Client: What is the target, and where is the site?

Consultant: It is a Bacteroidota protein with a domain resembling the photosystem II assembly factor Ycf48/Hcf136, and this sequence may be just one domain. The site spans the N-terminal segment and the strands and loops of the C-terminal half.

Client: The target sequence is: MPPLIRRPKELLRISPKDATLIEYSLNDGRTWNRRYKSNNTVGQFMDLMDNGEIILATASKGMFISRNEGRTWNRR

The starting nanobody is: DVQLVESGGGLVQPGGSLRLSCAASGDTSNIYLDGWYRQAPGKQRELVATIFPLDFTVYADSVKGRFTISRDNAKNTVYLQMNSLRPEDTAVYYCNAKRRISRTWVEPYWGQGTLVTVSS

In silico complex, binder last:
Amino acid sequence: MPPLIRRPKELLRISPKDATLIEYSLNDGRTWNRRYKSNNTVGQFMDLMDNGEIILATASKGMFISRNEGRTWNRR
Amino acid sequence: DVQLVESGGGLVQPGGSLRLSCAASGDTSNIYLDGWYRQAPGKQRELVATIFPLDFTVYADSVKGRFTISRDNAKNTVYLQMNSLRPEDTAVYYCNAKRRISRTWVEPYWGQGTLVTVSS
């Protein structure tokens, strides 16, 4: 299975079909919507973890943090 | 099934130091200790420090430079070194852990907390 985190109102995952795509689900994984498509700055996502406030991603080009549920990412 | 026990709290004067420990016991397979939170009376629980995989650390702005989180994977223990303590740091401190199942992080486990009081 691709890396997945459970948040209060949604699930967030690295797409199993495309490691550059972050997806979310509002229905417990029955359907998935696009949230973020990475670029050459981020590369391919490898893992996700959250602490309830921020999300950490490891990716092919480094480590990145999102403070807005995966909508934007900044290099750590 | 898994139990987290915080220790090291106590009464300390402003400017003092304390070292908190959180040990996991029971079924610790795939358990990851990831951080410290605190709750002052009448306030909501807030993040203090997180140690992510690959030892990447994140701190609340109010504790940066004063607190240091570390982890001992062999002992299933996470530590919080608290220096230059202030009265505003007075709170019950909780550690947090998550279990990883099929590359999914499930809902966190919490300890019972350890009280830190910073007062003259």

Consultant: Numbering is sequential along each chain, not by an antibody scheme. All structures and binding effects here come from computer models, not measurements. The starting nanobody has no reliably modelled pose.

Client: What does Phe52→Trp do in the binder's CDR2?

Consultant: Predicted affinity decreases. Neither version docks convincingly, so contacts cannot say why the larger ring fares worse.

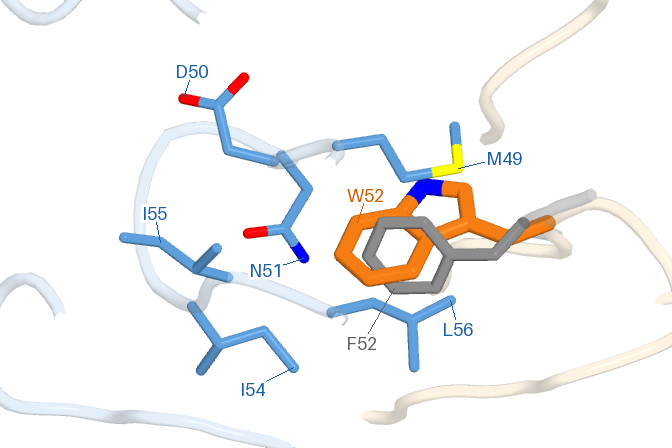
Phe52→Trp near target Met49, Asn51, Ile54 and Leu56, with the old side chain gray, the new one orange and target residues blue. The close-ups each come from a single predicted structure, whose polar contacts are dashed; the text follows the consensus of the predictions, so the two can differ.

Client: And Phe52→Ile?

Consultant: Predicted affinity decreases again. Isoleucine keeps the hydrophobic character without the ring, but the pose remains too uncertain to interpret.

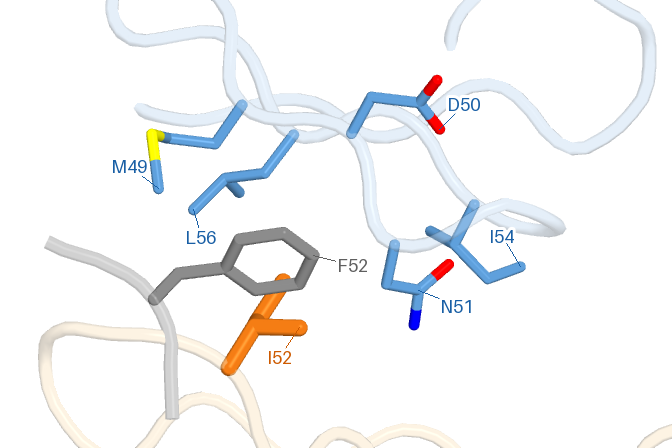
Phe52→Ile near target Met49, Asn51, Ile54 and Leu56.

Client: What about Thr104→Asp in CDR3?

Consultant: This replacement decreases predicted affinity. It adds a negative charge, with no dependable pose to show its surroundings.

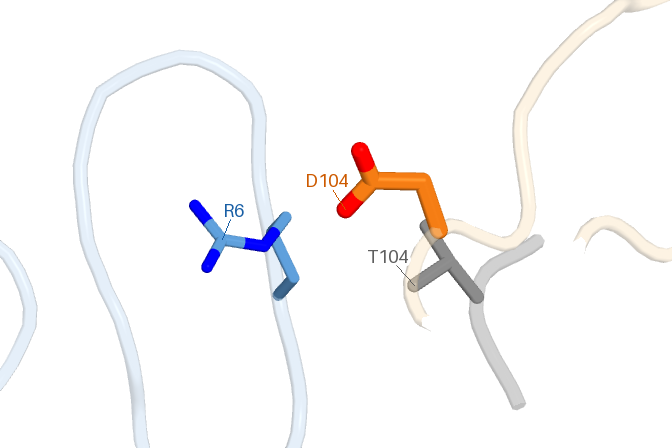
Thr104→Asp near target Arg6, with the old binder overlaid on the new pose.

Client: Next door, Trp105→Arg?

Consultant: Predicted affinity decreases. A large aromatic gives way to a positive charge, and the binder's placement stays unresolved.

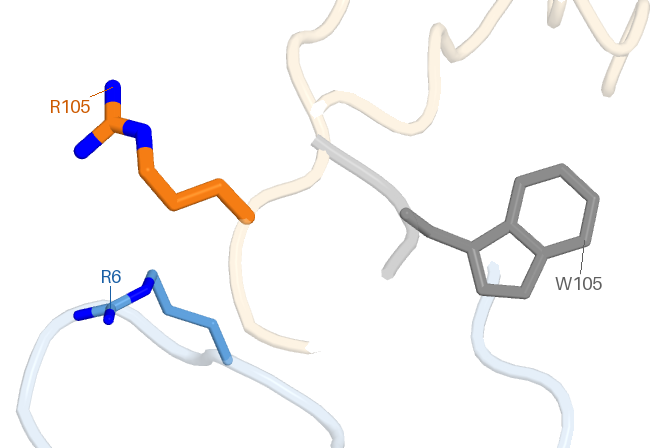
Trp105→Arg near target Arg6, with the old binder overlaid on the new pose.

Client: And the opposite charge, Trp105→Glu?

Consultant: That also decreases predicted affinity. Since both charges fare worse, the ring itself may matter, though no trustworthy pose confirms it.

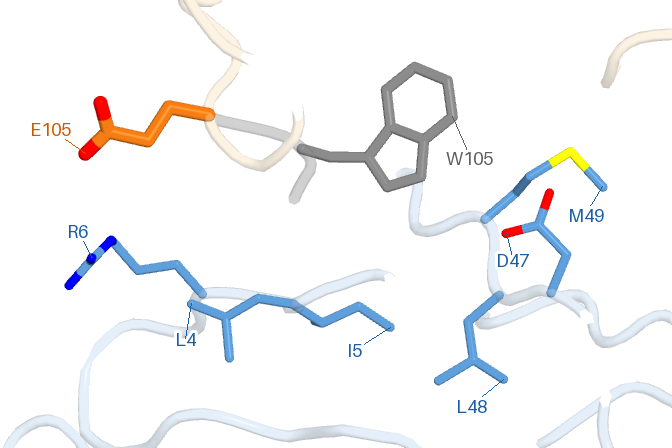
Trp105→Glu near target Leu4, Arg6, Asp47 and Met49.

Client: How does Lys98→Arg fare in CDR3?

Consultant: Predicted affinity is about the same. The charge is conserved, and the docking is still uncertain.

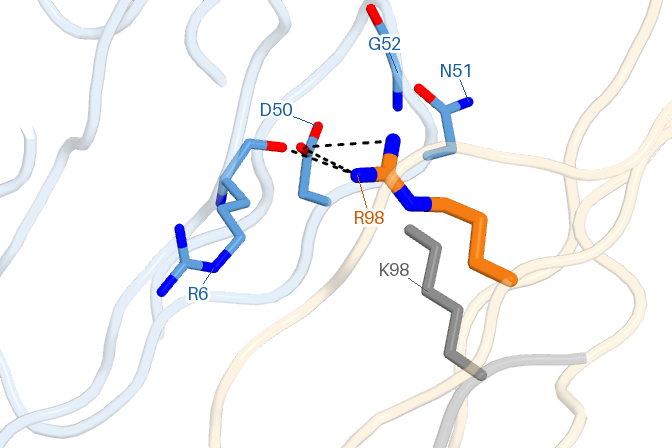
Lys98→Arg near target Arg6, Asp50 and Asn51.

Client: Ser102→Ala, in the same loop?

Consultant: There is little change in predicted affinity. The alanine only grazes target Met1, and the starting nanobody remains the best design so far.

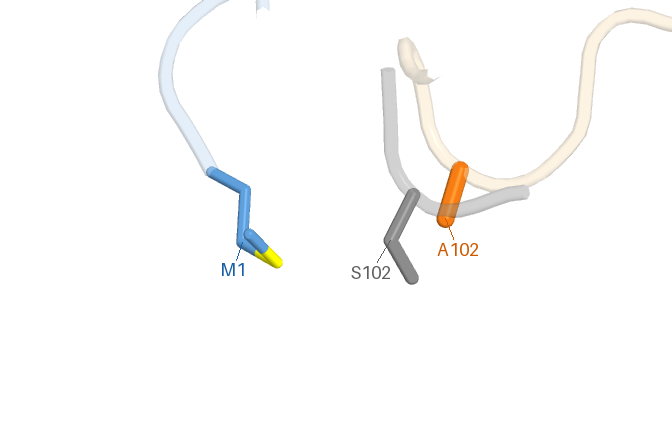
Ser102→Ala near target Met1.

Client: What happens with Phe56→Val in CDR2?

Consultant: Predicted affinity increases. Where the phenylalanine version had no settled pose, valine nestles against target Leu56, Met63 and Arg76. A compact hydrophobic side chain seems to suit this patch. The mutant becomes the best design so far.

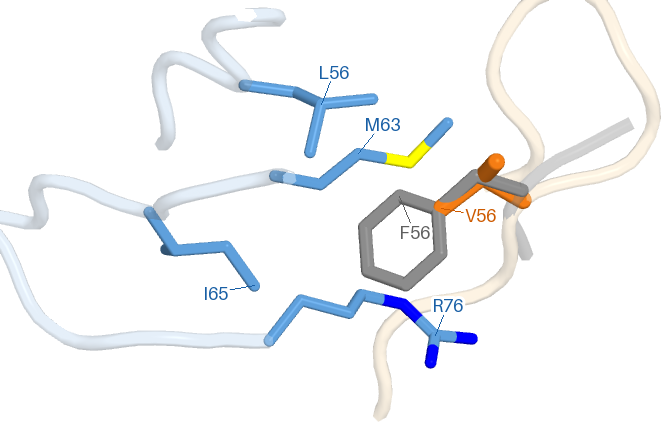
Phe56→Val near target Leu56, Met63, Ile65 and Arg76.

Client: On that background, Asp34→Trp in CDR1?

Consultant: Predicted affinity increases greatly, and the replacement is kept. Neither residue contacts the target consistently, but the interface shifts. Binder Tyr32 gains packing against target Met49 while binder Trp105 loses it. Binder Thr104 gains a backbone hydrogen bond to target Arg6, and binder Lys64 nears the like-charged target Arg67. Binder Phe52 leaves target Ile54, and binder Lys98 loses its hydrogen bond to the backbone of target Asp50. The benefit is probably indirect, perhaps through how the loops sit.

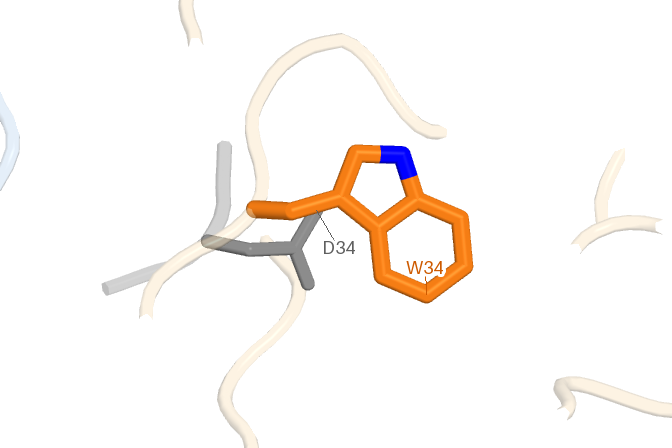
Asp34→Trp, with no target residue close enough to draw.

Client: What about Arg100→Phe in CDR3?

Consultant: Predicted affinity decreases sharply. The arginine forms a salt bridge with target Asp47 and a hydrogen bond to the backbone of target Leu48. Phenylalanine can make neither and finds no lasting contact. The backbone pairing of binder Arg103 with target Leu4 also goes, suggesting that Arg100 anchors the loop.

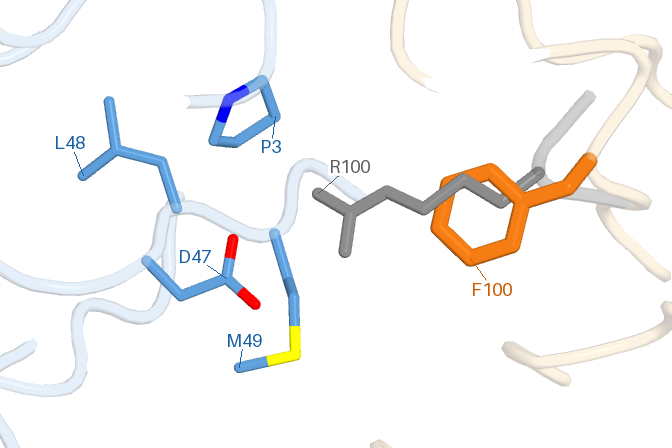
Arg100→Phe near target Pro3, Asp47, Leu48 and Met49.

Client: And Leu54→Phe in CDR2?

Consultant: Predicted affinity increases. The leucine has no consistent partner, whereas the ring rests against target Met63, and methionine generally packs well with aromatics. This joins Val56 and Trp34 in the best design so far.

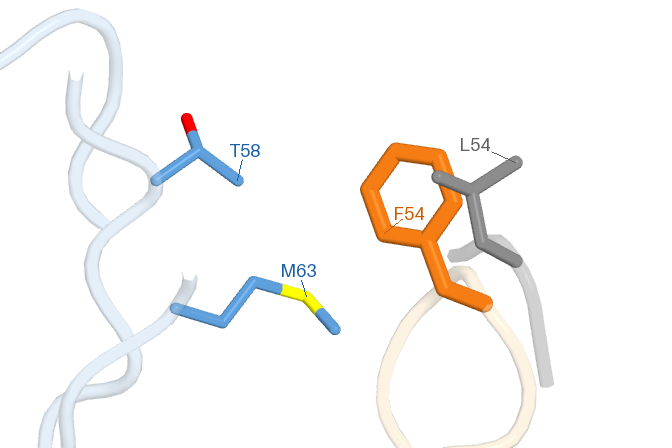
Leu54→Phe near target Thr58 and Met63.

Client: At the same position, Phe54→Val?

Consultant: That decreases predicted affinity, so Phe54 stays. Valine still touches target Met63, but presumably covers less of it than the broad ring does.

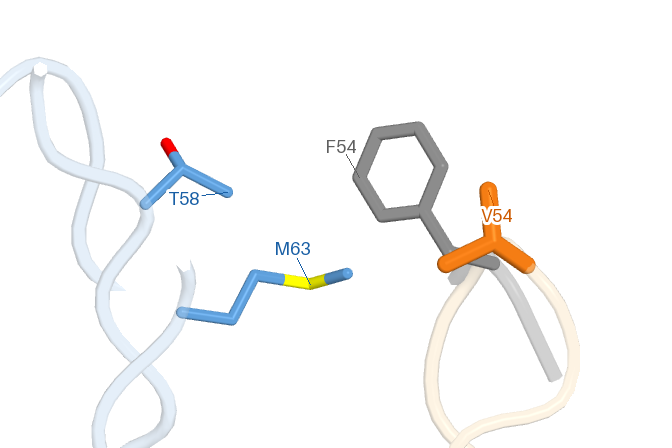
Phe54→Val near target Thr58 and Met63.

Client: What if position 56 reverts, Val56→Phe?

Consultant: Predicted affinity decreases. Phenylalanine keeps the contacts with target Leu56 and Arg76 but trades Met63 for Ile65. Binder Lys98 also loses its packing against target Asn51, and binder Thr104 against target Met1. The extra bulk may nudge the binder out of place, so Val56 stays.

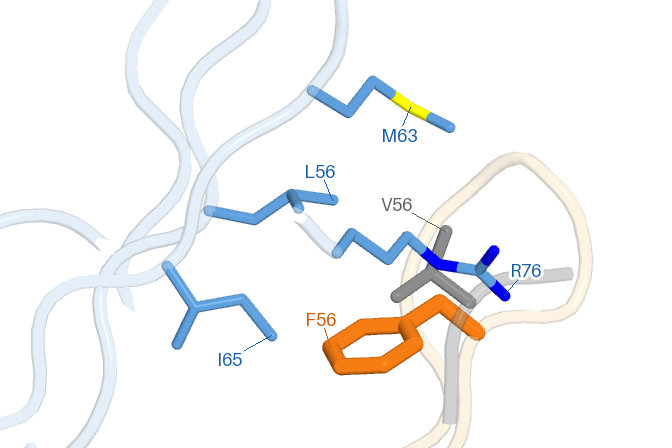
Val56→Phe near target Leu56, Met63, Ile65 and Arg76.

Client: Val106→Ser in CDR3?

Consultant: Predicted affinity is essentially unchanged, and valine is retained. Neither side chain engages the target steadily. Binder Lys98 swaps packing against target Asn51 for a hydrogen bond to the backbone of target Asp50, and binder Thr57 loses its backbone hydrogen bond to target Arg76, with little net effect.

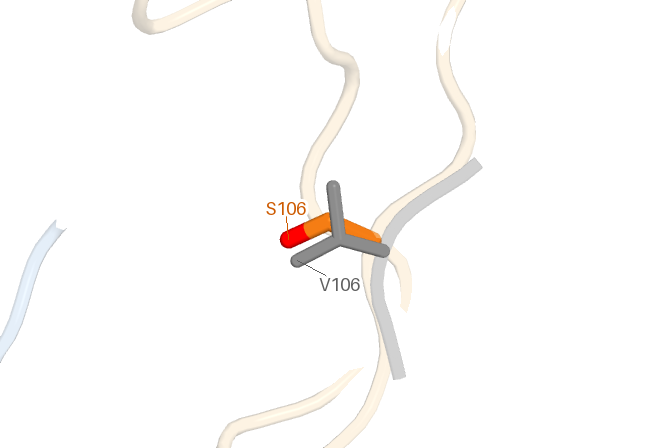
Val106→Ser, with no target residue close enough to draw.

Client: What does Pro53→Asp do in CDR2?

Consultant: It brings a large decrease in predicted affinity. Proline lies against target Met49, while aspartate only brushes target Met49 and Leu56, a hydrophobic surface ill suited to a charge. Binder Arg103 loses contact with target Pro3 and Met46, and binder Thr104 with target Met1. New contacts from binder Phe54 to target Thr58 and binder Lys98 to target Asp50 do not compensate.

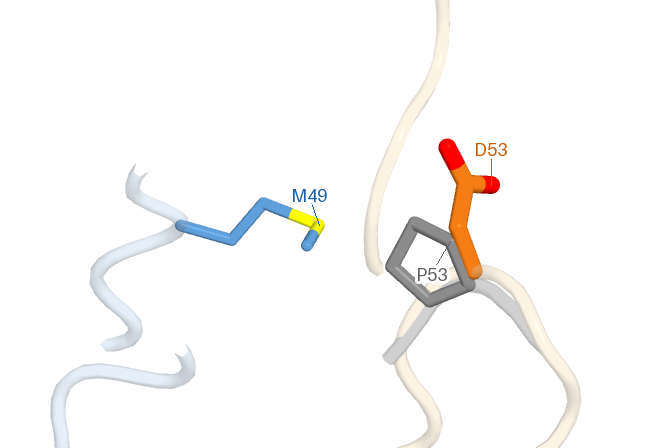
Pro53→Asp near target Met49.

Client: And Arg103→Lys in CDR3?

Consultant: Predicted affinity holds about level, so arginine stays. Lysine keeps the packing against target Pro3 and the backbone pairing with target Leu4, but drops the hydrogen bonds to the backbones of target Met1 and Met46. Those two bonds appear dispensable.

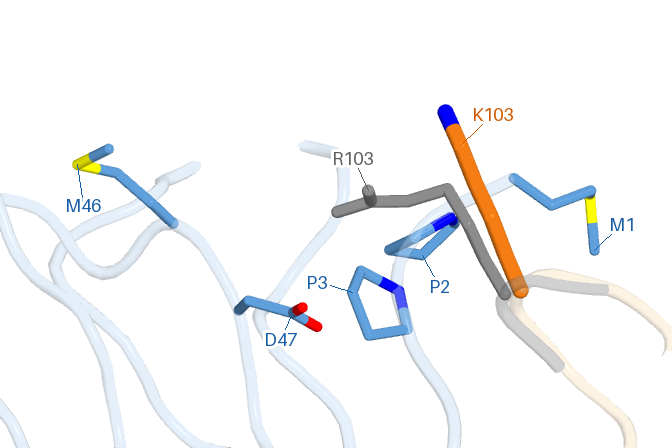
Arg103→Lys near target Met1, Pro3 and Met46.

Client: How about Pro53→Trp?

Consultant: Predicted affinity decreases steeply. Despite its size, tryptophan makes only glancing contact with target Met49. Binder Phe54 picks up target Met49 and Leu56, and binder Lys98 bonds to target Asp50's backbone. However, binder Phe52 and Lys98 lose their packing against target Asn51, and binder Arg103 against target Pro3. As aspartate also fares badly, proline's compact shape and rigid backbone probably matter beyond hydrophobicity.

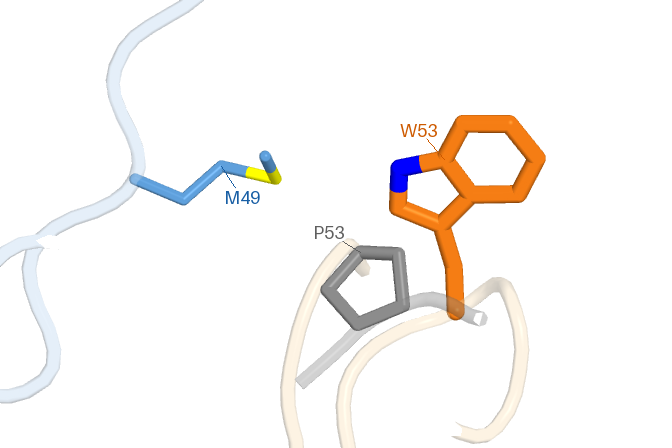
Pro53→Trp near target Met49.

Client: What about Phe52→Gly?

Consultant: The decrease in predicted affinity is large. The ring sits among target Met49, Asn51, Ile54 and Leu56, and with glycine the binder no longer has a reliable pose. That suggests the ring is central to the interface, although glycine may also loosen the loop.

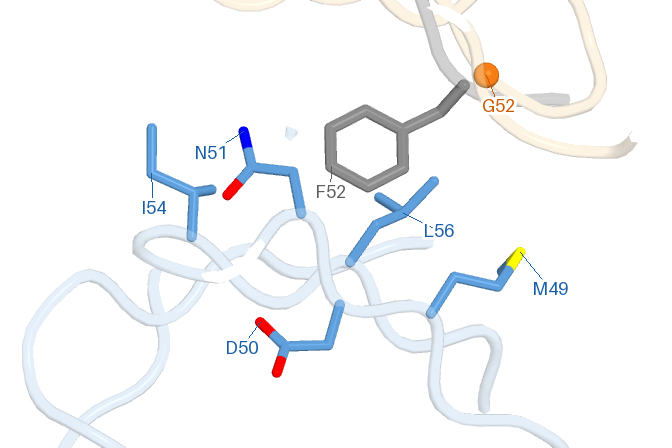
Phe52→Gly near target Met49, Asn51, Ile54 and Leu56, with the mutant overlaid on the earlier design's pose.

Client: Which design comes out best overall?

Consultant: The one with Asp34→Trp + Leu54→Phe + Phe56→Val. Its predicted affinity is far above the starting nanobody's, and its interface is modelled with confidence.

Its sequence is: DVQLVESGGGLVQPGGSLRLSCAASGDTSNIYLWGWYRQAPGKQRELVATIFPFDVTVYADSVKGRFTISRDNAKNTVYLQMNSLRPEDTAVYYCNAKRRISRTWVEPYWGQGTLVTVSS

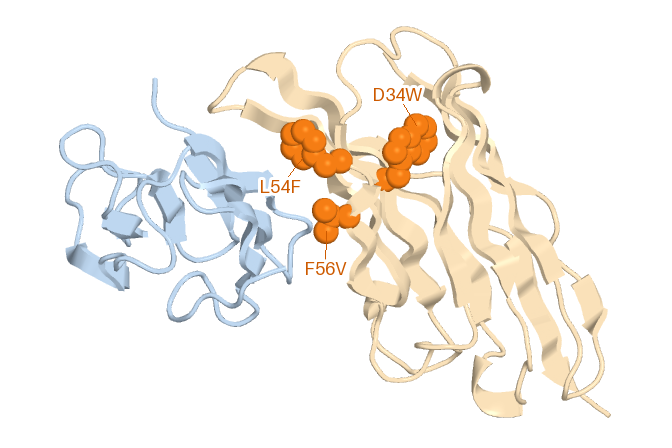
The final complex, with the target pale blue, the binder pale orange and the side chains that differ from the start as orange spheres.

Client: So what does this target want from a binder?

Consultant: The predictions favor a closely fitted hydrophobic CDR2 over target Met49, Ile54, Leu56 and Met63. That means phenylalanine at binder position 52, proline at 53, an aromatic ring at 54 and a small branched side chain at 56. In CDR3, they favor Arg100 paired with target Asp47, and a long positive side chain at 103, whose backbone pairs with target Leu4. Binder Thr104 and Trp105 lie against the target's N-terminal segment, and Trp34 seems to help indirectly.

The predictions argue against removing the ring at binder position 52 or the salt bridge at 100, replacing Pro53, shrinking 54 or enlarging 56. Charges at 104 and 105 also look unfavorable, though that evidence comes from uncertain poses.